Interviewer: The target is an SseB family protein from an unclassified Streptomyces.

Target sequence: MEGMYRGNGDPTALVDAFRRAAVLVPVTGGGLWSAAMGGVRWIYGFSSEVALARFALTQETSELSDWEYMTVFGARLLDVVIPAVQEPAGVALDVGSDRPMIFPPVMGIVPNAVALDARAGEGMFR

Starting binder: MSLEELAERLAEIFKEFFSVLYPVSEALRRLDGEEPYTREEFAEKMGRDFARIFFEVLKRHGASEEEVERFIEYMKEKLKR

Here is the predicted structure of the unmutated complex.
Amino acid sequence: MEGMYRGNGDPTALVDAFRRAAVLVPVTGGGLWSAAMGGVRWIYGFSSEVALARFALTQETSELSDWEYMTVFGARLLDVVIPAVQEPAGVALDVGSDRPMIFPPVMGIVPNAVALDARAGEGMFR
Amino acid sequence: MSLEELAERLAEIFKEFFSVLYPVSEALRRLDGEEPYTREEFAEKMGRDFARIFFEVLKRHGASEEEVERFIEYMKEKLKR
Repeated sequence: MEGMYRGNGDPTALVDAFRRAAVLVPVTGGGLWSAAMGGVRWIYGFSSEVALARFALTQETSELSDWEYMTVFGARLLDVVIPAVQEPAGVALDVGSDRPMIFPPVMGIVPNAVALDARAGEGMFR
Repeated sequence: MSLEELAERLAEIFKEFFSVLYPVSEALRRLDGEEPYTREEFAEKMGRDFARIFFEVLKRHGASEEEVERFIEYMKEKLKR
């Protein structure tokens, strides 16, 4: 089954793979670890404990020394968590690795109701 | 949102992510005993991975292949500083 290679450059295939993946999401205090960049709230996720640990080694604040995390499917992050943030939000996967990836809040990735490019639905240049 | 607005949002996202990702990559490569990437080398790597998402989003909203190529050039120029 080598069809995955054909879909690696396609955001639909990449999103589908992410949605099926178990993702480690750091938590601090009462919330998910996130950062604001480019007008979007980015929730950090990691594909493995090693990826999370390596990122944690680069952080210098004591708040990050408590590296508790929850494990959720990417689908739950995109379909439930992102809408609950109540501002434009996306997921940043594996920050610090050789293959970081982002899932911005756009149609095809997050529900249309919270997508930046949905502009009251359809009809804009596609 | 217009195609132009979307492209500018994506470029700003790319730029701000670079400012976070590059120091982390540098720190981790030093911890591994490896020479850190230059900013240009890392921008090429990051741009390749992010381009997969950004290209298809822009094309979905009507960008021609030529417009996508100009966007790539624009992103590269923003990172040279």

Designer: All structures and binding effects here are computed predictions, not laboratory measurements.

Interviewer: Binder L21, in helix 1, rests on target V95 and P100, while H61, in helix 2, hydrogen-bonds to target D117. Could L21V+H61R cost the binder some grip?

Designer: No, the predicted grip tightens, making this the baseline. V21 keeps V95, R61 forms a salt bridge with D117, and binder R29 gains one with target D98. Charge pairing may help, though neither replacement is tested alone.

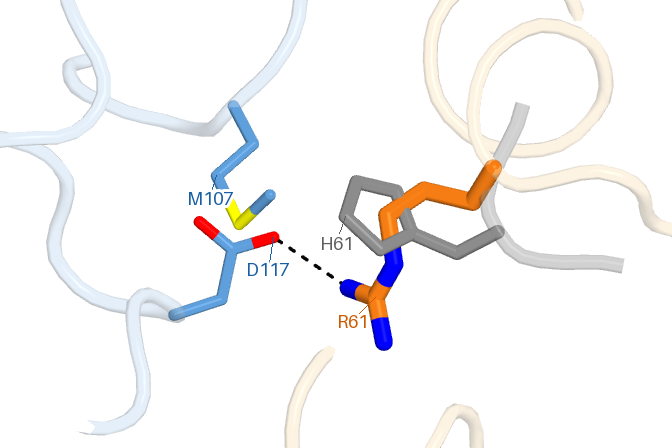
H61R near target M107 and D117, with the old side chain gray, the new one orange and target residues blue. In every panel, a dashed line is a polar contact in that particular model; a bond that most other predictions lack is treated as absent in the text.

Interviewer: Comment on V21I+L31F+R61N. Besides those contacts at 21 and 61, binder L31 grazes target L57.

Designer: The model disfavours it. I21 keeps V95 and F31 settles against L57, but neutral N61 hardly reaches D117. Losing that salt bridge may outweigh the added packing.

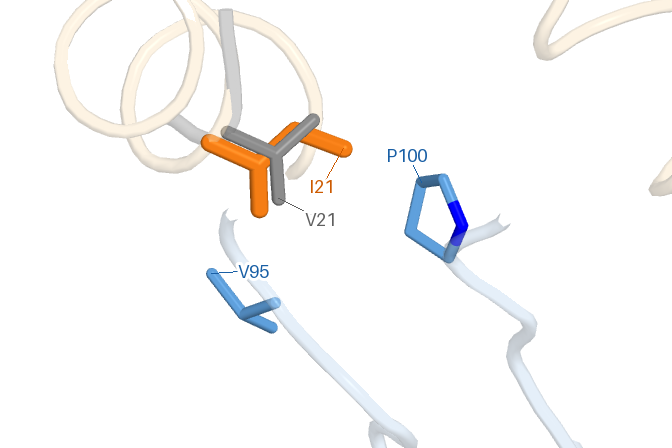
V21I beside target V95 and P100.

Interviewer: What consequence does V20D+D32N+R52L have? Binder V20 touches target M37, D32 pairs with target R54, and R52 lies against target L14, near the like-charged R99.

Designer: Predicted binding weakens. L52 moves to target Y5, N32 gives up the salt bridge, and D20 puts a charge against greasy M37. Either of the last two could be costly.

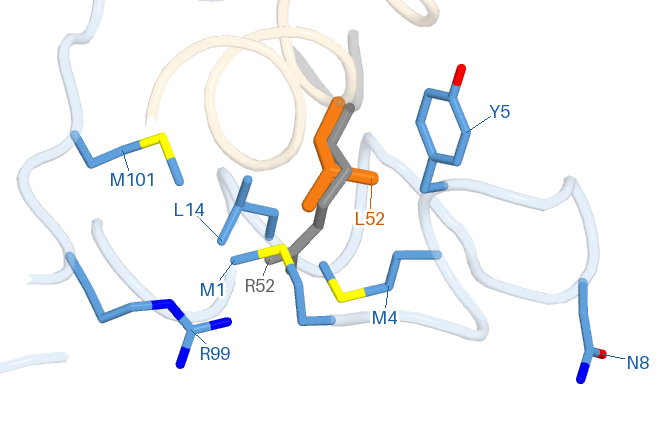
R52L with target residues including Y5, L14 and R99.

Interviewer: Binder L28 sits against target R54, T58 and G96, and I53 against target L14, F103 and P104. What happens with L28Q+I53V?

Designer: Predicted binding stays about level, so the baseline stands. Q28 keeps its neighbours and adds a hydrogen bond to R54, while the smaller V53 only skims its patch. A gain and a loss may cancel.

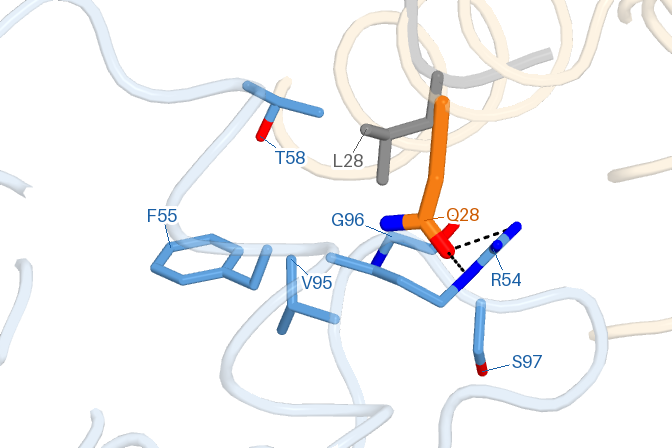
L28Q near target R54, T58 and G96.

Interviewer: I'm worried about R29V+R61G, since those arginines pair with target D98 and D117. Should I be?

Designer: Yes, binding is predicted to worsen. V29 only brushes target R54, and G61 target M124 and F125. Both salt bridges vanish, the likeliest explanation.

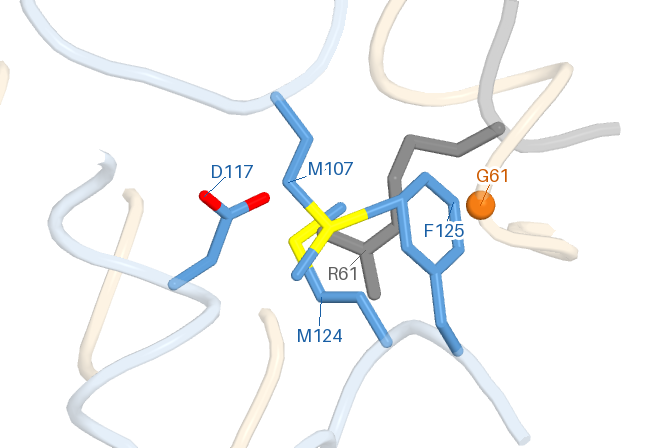
R61G with target M107, D117, M124 and F125.

Interviewer: Binder S25 grazes target G96 and S97, F55 has no stable partner, and R60 bonds to target D16 and the G108 backbone. Could S25P+F55V+R60K loosen the grip?

Designer: Yes, the modelled grip loosens. P25 meets G96, V55 remains unengaged, and K60 keeps D16 but loses the backbone bond. Proline may also strain helix 1.

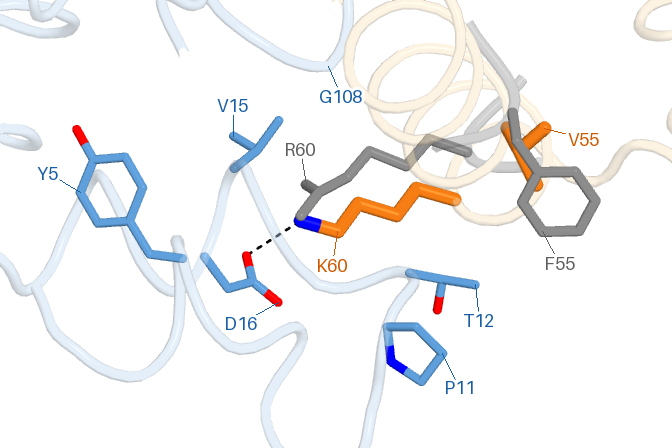
R60K and F55V, with target residues including D16 and G108.

Interviewer: Binder K45, in helix 2, hydrogen-bonds to the backbone of target D98. Does K45R favour or disfavour binding?

Designer: Neither, the model suggests. R45 scarcely touches D98, while binder R9 gains a bond to the target G38 backbone. The lysine's bond seems dispensable, and the baseline stays.

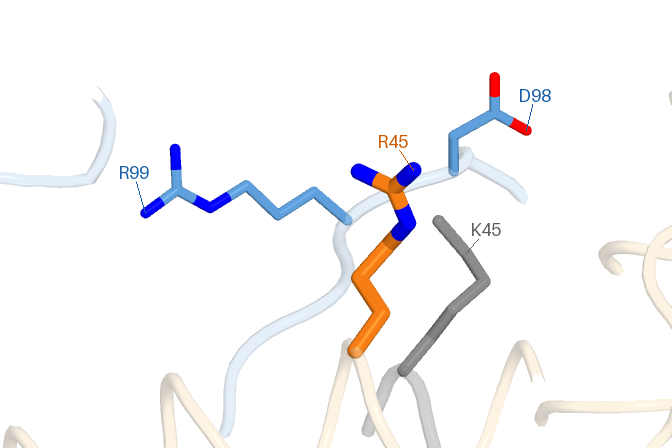
K45R beside target D98 and R99.

Interviewer: What follows from D32E, at the binder's salt bridge with target R54?

Designer: Predicted binding is essentially unchanged, so D32 remains. Glutamate makes the same bridge, suggesting that charge matters more here than length.

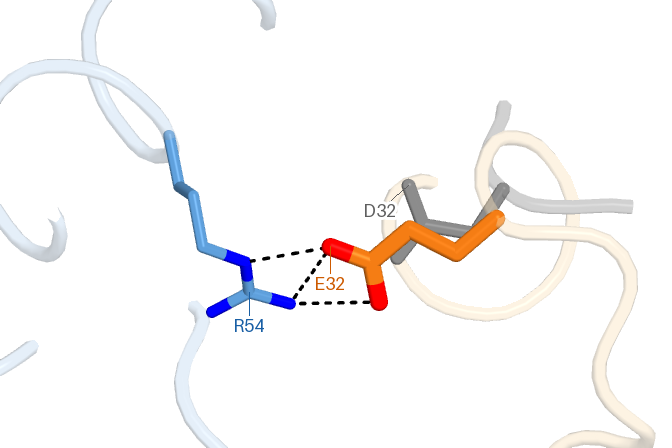
D32E facing target R54.

Interviewer: Binder F17, in helix 1, lies on the target's strands at M37, A92 and I102. What happens with F17M?

Designer: Predicted binding rises sharply, and this becomes the baseline. M17 keeps M37 and I102 and contacts W42 in place of A92. A flexible, unbranched chain probably fits this hydrophobic surface better than a rigid ring.

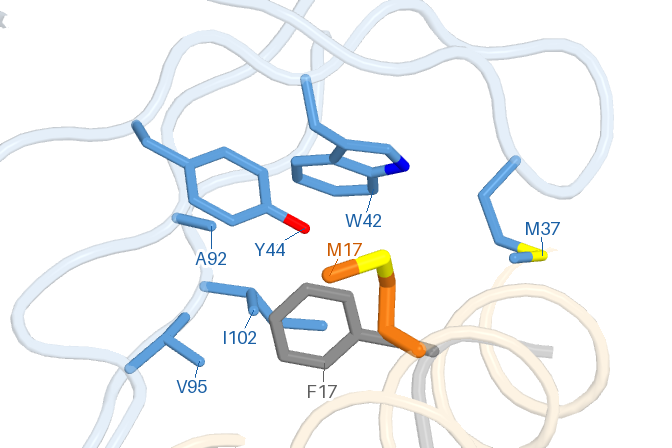
F17M among target M37, W42, A92 and I102.

Interviewer: Should M17L+E56V worry me? It alters that methionine and binder E56, which touches target A13.

Designer: Yes, expected binding declines. L17 has the same partners as methionine, and V56 shifts to target P11. The contacts don't explain the drop; leucine's branching or the lost glutamate could be responsible.

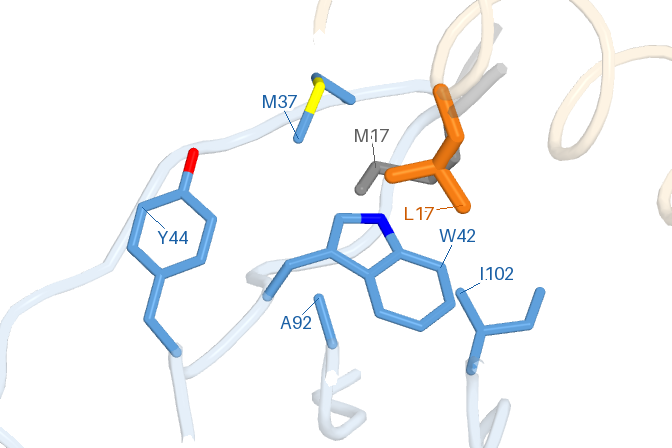
M17L with target residues including M37, W42 and I102.

Interviewer: Binder R9 and K45 bond to the target backbone at G38 and D98, and I53 contacts target L14 and F103. Could R9F+K45E+I53L cost some grip?

Designer: Yes, it slips in the prediction. F9 leans on target L116, E45 barely reaches target R99, and L53 adds target I109. Both backbone bonds go, but given K45R, the one to G38 is the stronger suspect.

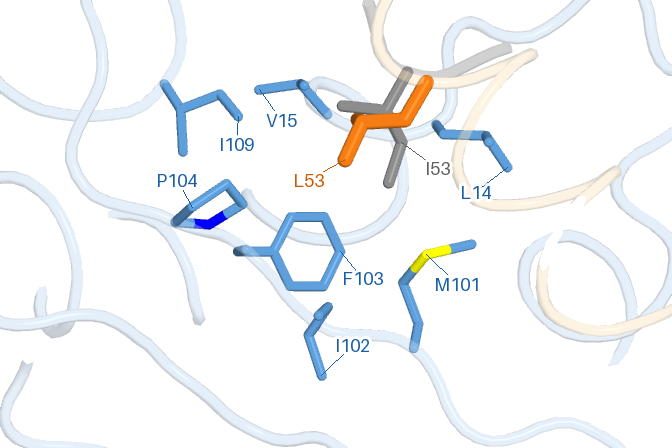
I53L near target L14, F103 and I109.

Interviewer: Comment on F42K+R52H. Binder F42 covers target D98 and P100, and R52 touches target L14.

Designer: It strongly disfavours predicted binding. H52 retains L14, but K42 makes only glancing contact with the D98 loop, and binder E16 loses its bond to the target G38 backbone. The aromatic ring probably helps seat that loop.

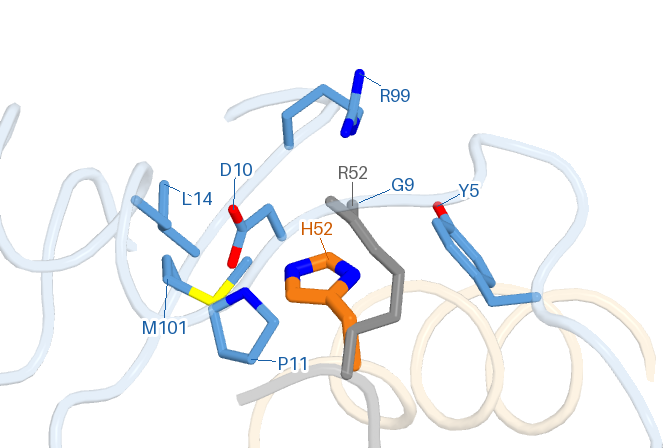
R52H with target residues including L14 and R99.

Interviewer: What consequence does D32R+M46G have? Binder D32 pairs with target R54, and M46 lightly touches target P100 and I102.

Designer: Modelled binding becomes much weaker. R32 brings positive charge up against R54, and G46 has no lasting contact. Repulsion is plausible, and glycine may also destabilize helix 2.

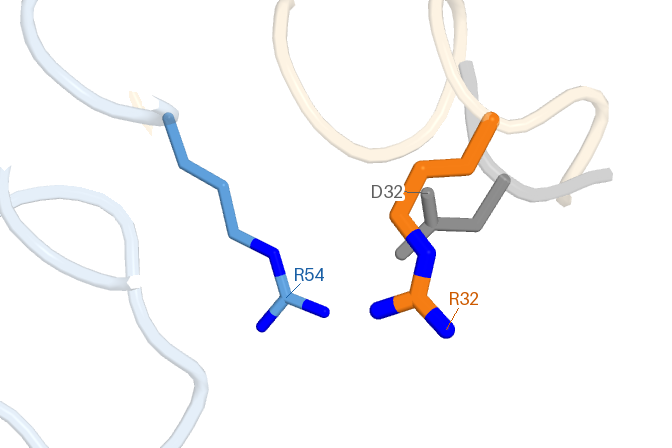
D32R facing target R54.

Interviewer: Binder R9 bonds to target G38, V57 rests on target G108 and I109, and R60 pairs with target D16. What happens with R9S+V57H+R60D?

Designer: Predicted binding goes down. H57 touches target V15 and G108, while S9 and D60 disengage. Losing both arginine interactions probably hurts, and aspartate is a poor match for acidic D16.

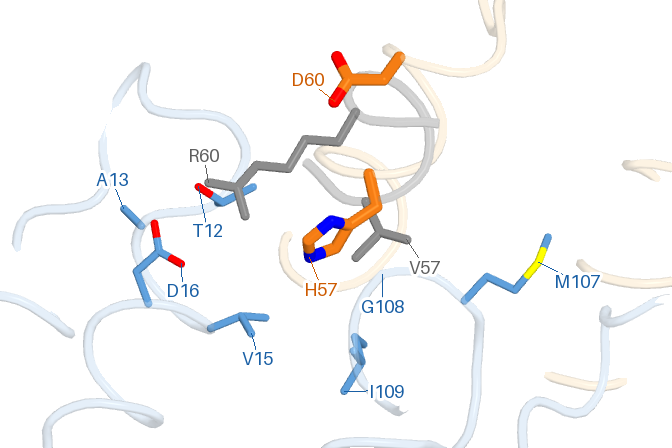
V57H and R60D near target V15, D16, G108 and I109.

Interviewer: Should I worry about A27K+K45I+F54L? Binder A27 has no steady partner, K45 bonds to target D98, and F54 contacts target P104, V106 and I109.

Designer: No, binding is predicted to improve, giving a new baseline. K27 reaches target T58 and I45 packs against target R99, though L54 only grazes P104. Binder M46 also gains target P100, and E56 bonds to the target D16 backbone. These gains may outweigh the lost contacts, but no single replacement can be credited.

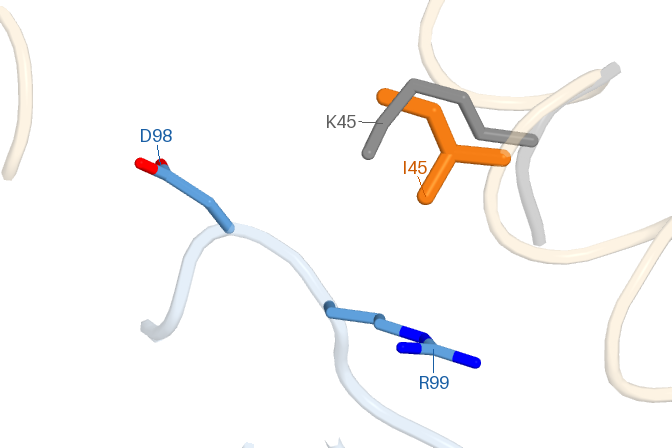
K45I beside target D98 and R99.

Interviewer: Binder F50, in helix 2, lies on target I102 and P104. Could F50N cost some grip?

Designer: Yes, the computed grip weakens. N50 hydrogen-bonds to the I102 backbone and binder F14 moves onto I102 and P104, but M17 loses I102 and S25 loses target G96 and S97. One polar bond apparently cannot replace the ring's packing.

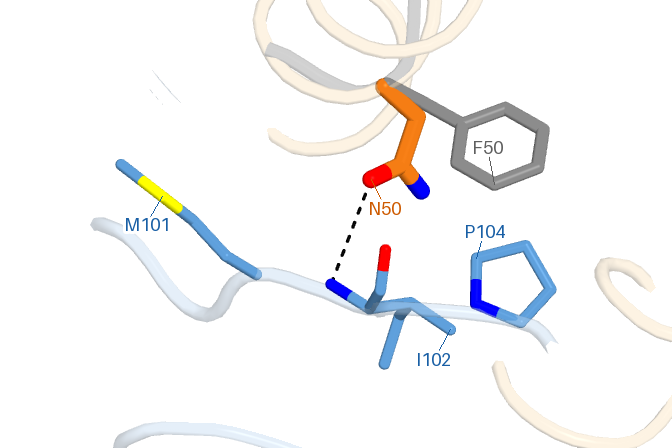
F50N near target M101, I102 and P104.

Interviewer: Which design comes out best?

Designer: The one carrying F17M+L21V+A27K+K45I+F54L+H61R, predicted to bind far better than the start, with a confidently modelled interface.

Final binder: MSLEELAERLAEIFKEMFSVVYPVSEKLRRLDGEEPYTREEFAEIMGRDFARILFEVLKRRGASEEEVERFIEYMKEKLKR

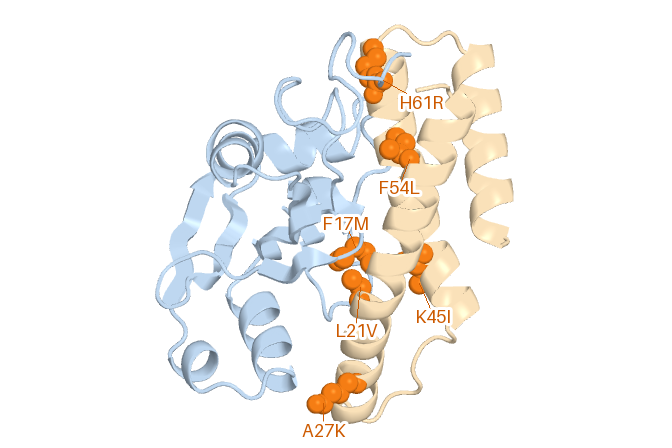
The final complex, with the target pale blue, the binder pale orange and side chains differing from the start as orange spheres.

Interviewer: What does this target want from a binder?

Designer: The predictions favour a hydrophobic centre: methionine at binder position 17 against target M37, W42 and I102, and phenylalanine at 50 over I102 and P104. Those two have single-replacement evidence. Grouped replacements also suggest keeping F42 on the target's D98 loop.

Around that centre, the model favours an acid at binder 32 for target R54, arginines at 29, 60 and 61 for target D98, D16 and D117, and R9 for the G38 backbone. Position 45 need not be charged. Avoid polar residues at 42 and 50, and reversed or missing charges at the salt bridges. Proline and glycine in the helices also look risky, though they appear only alongside other replacements.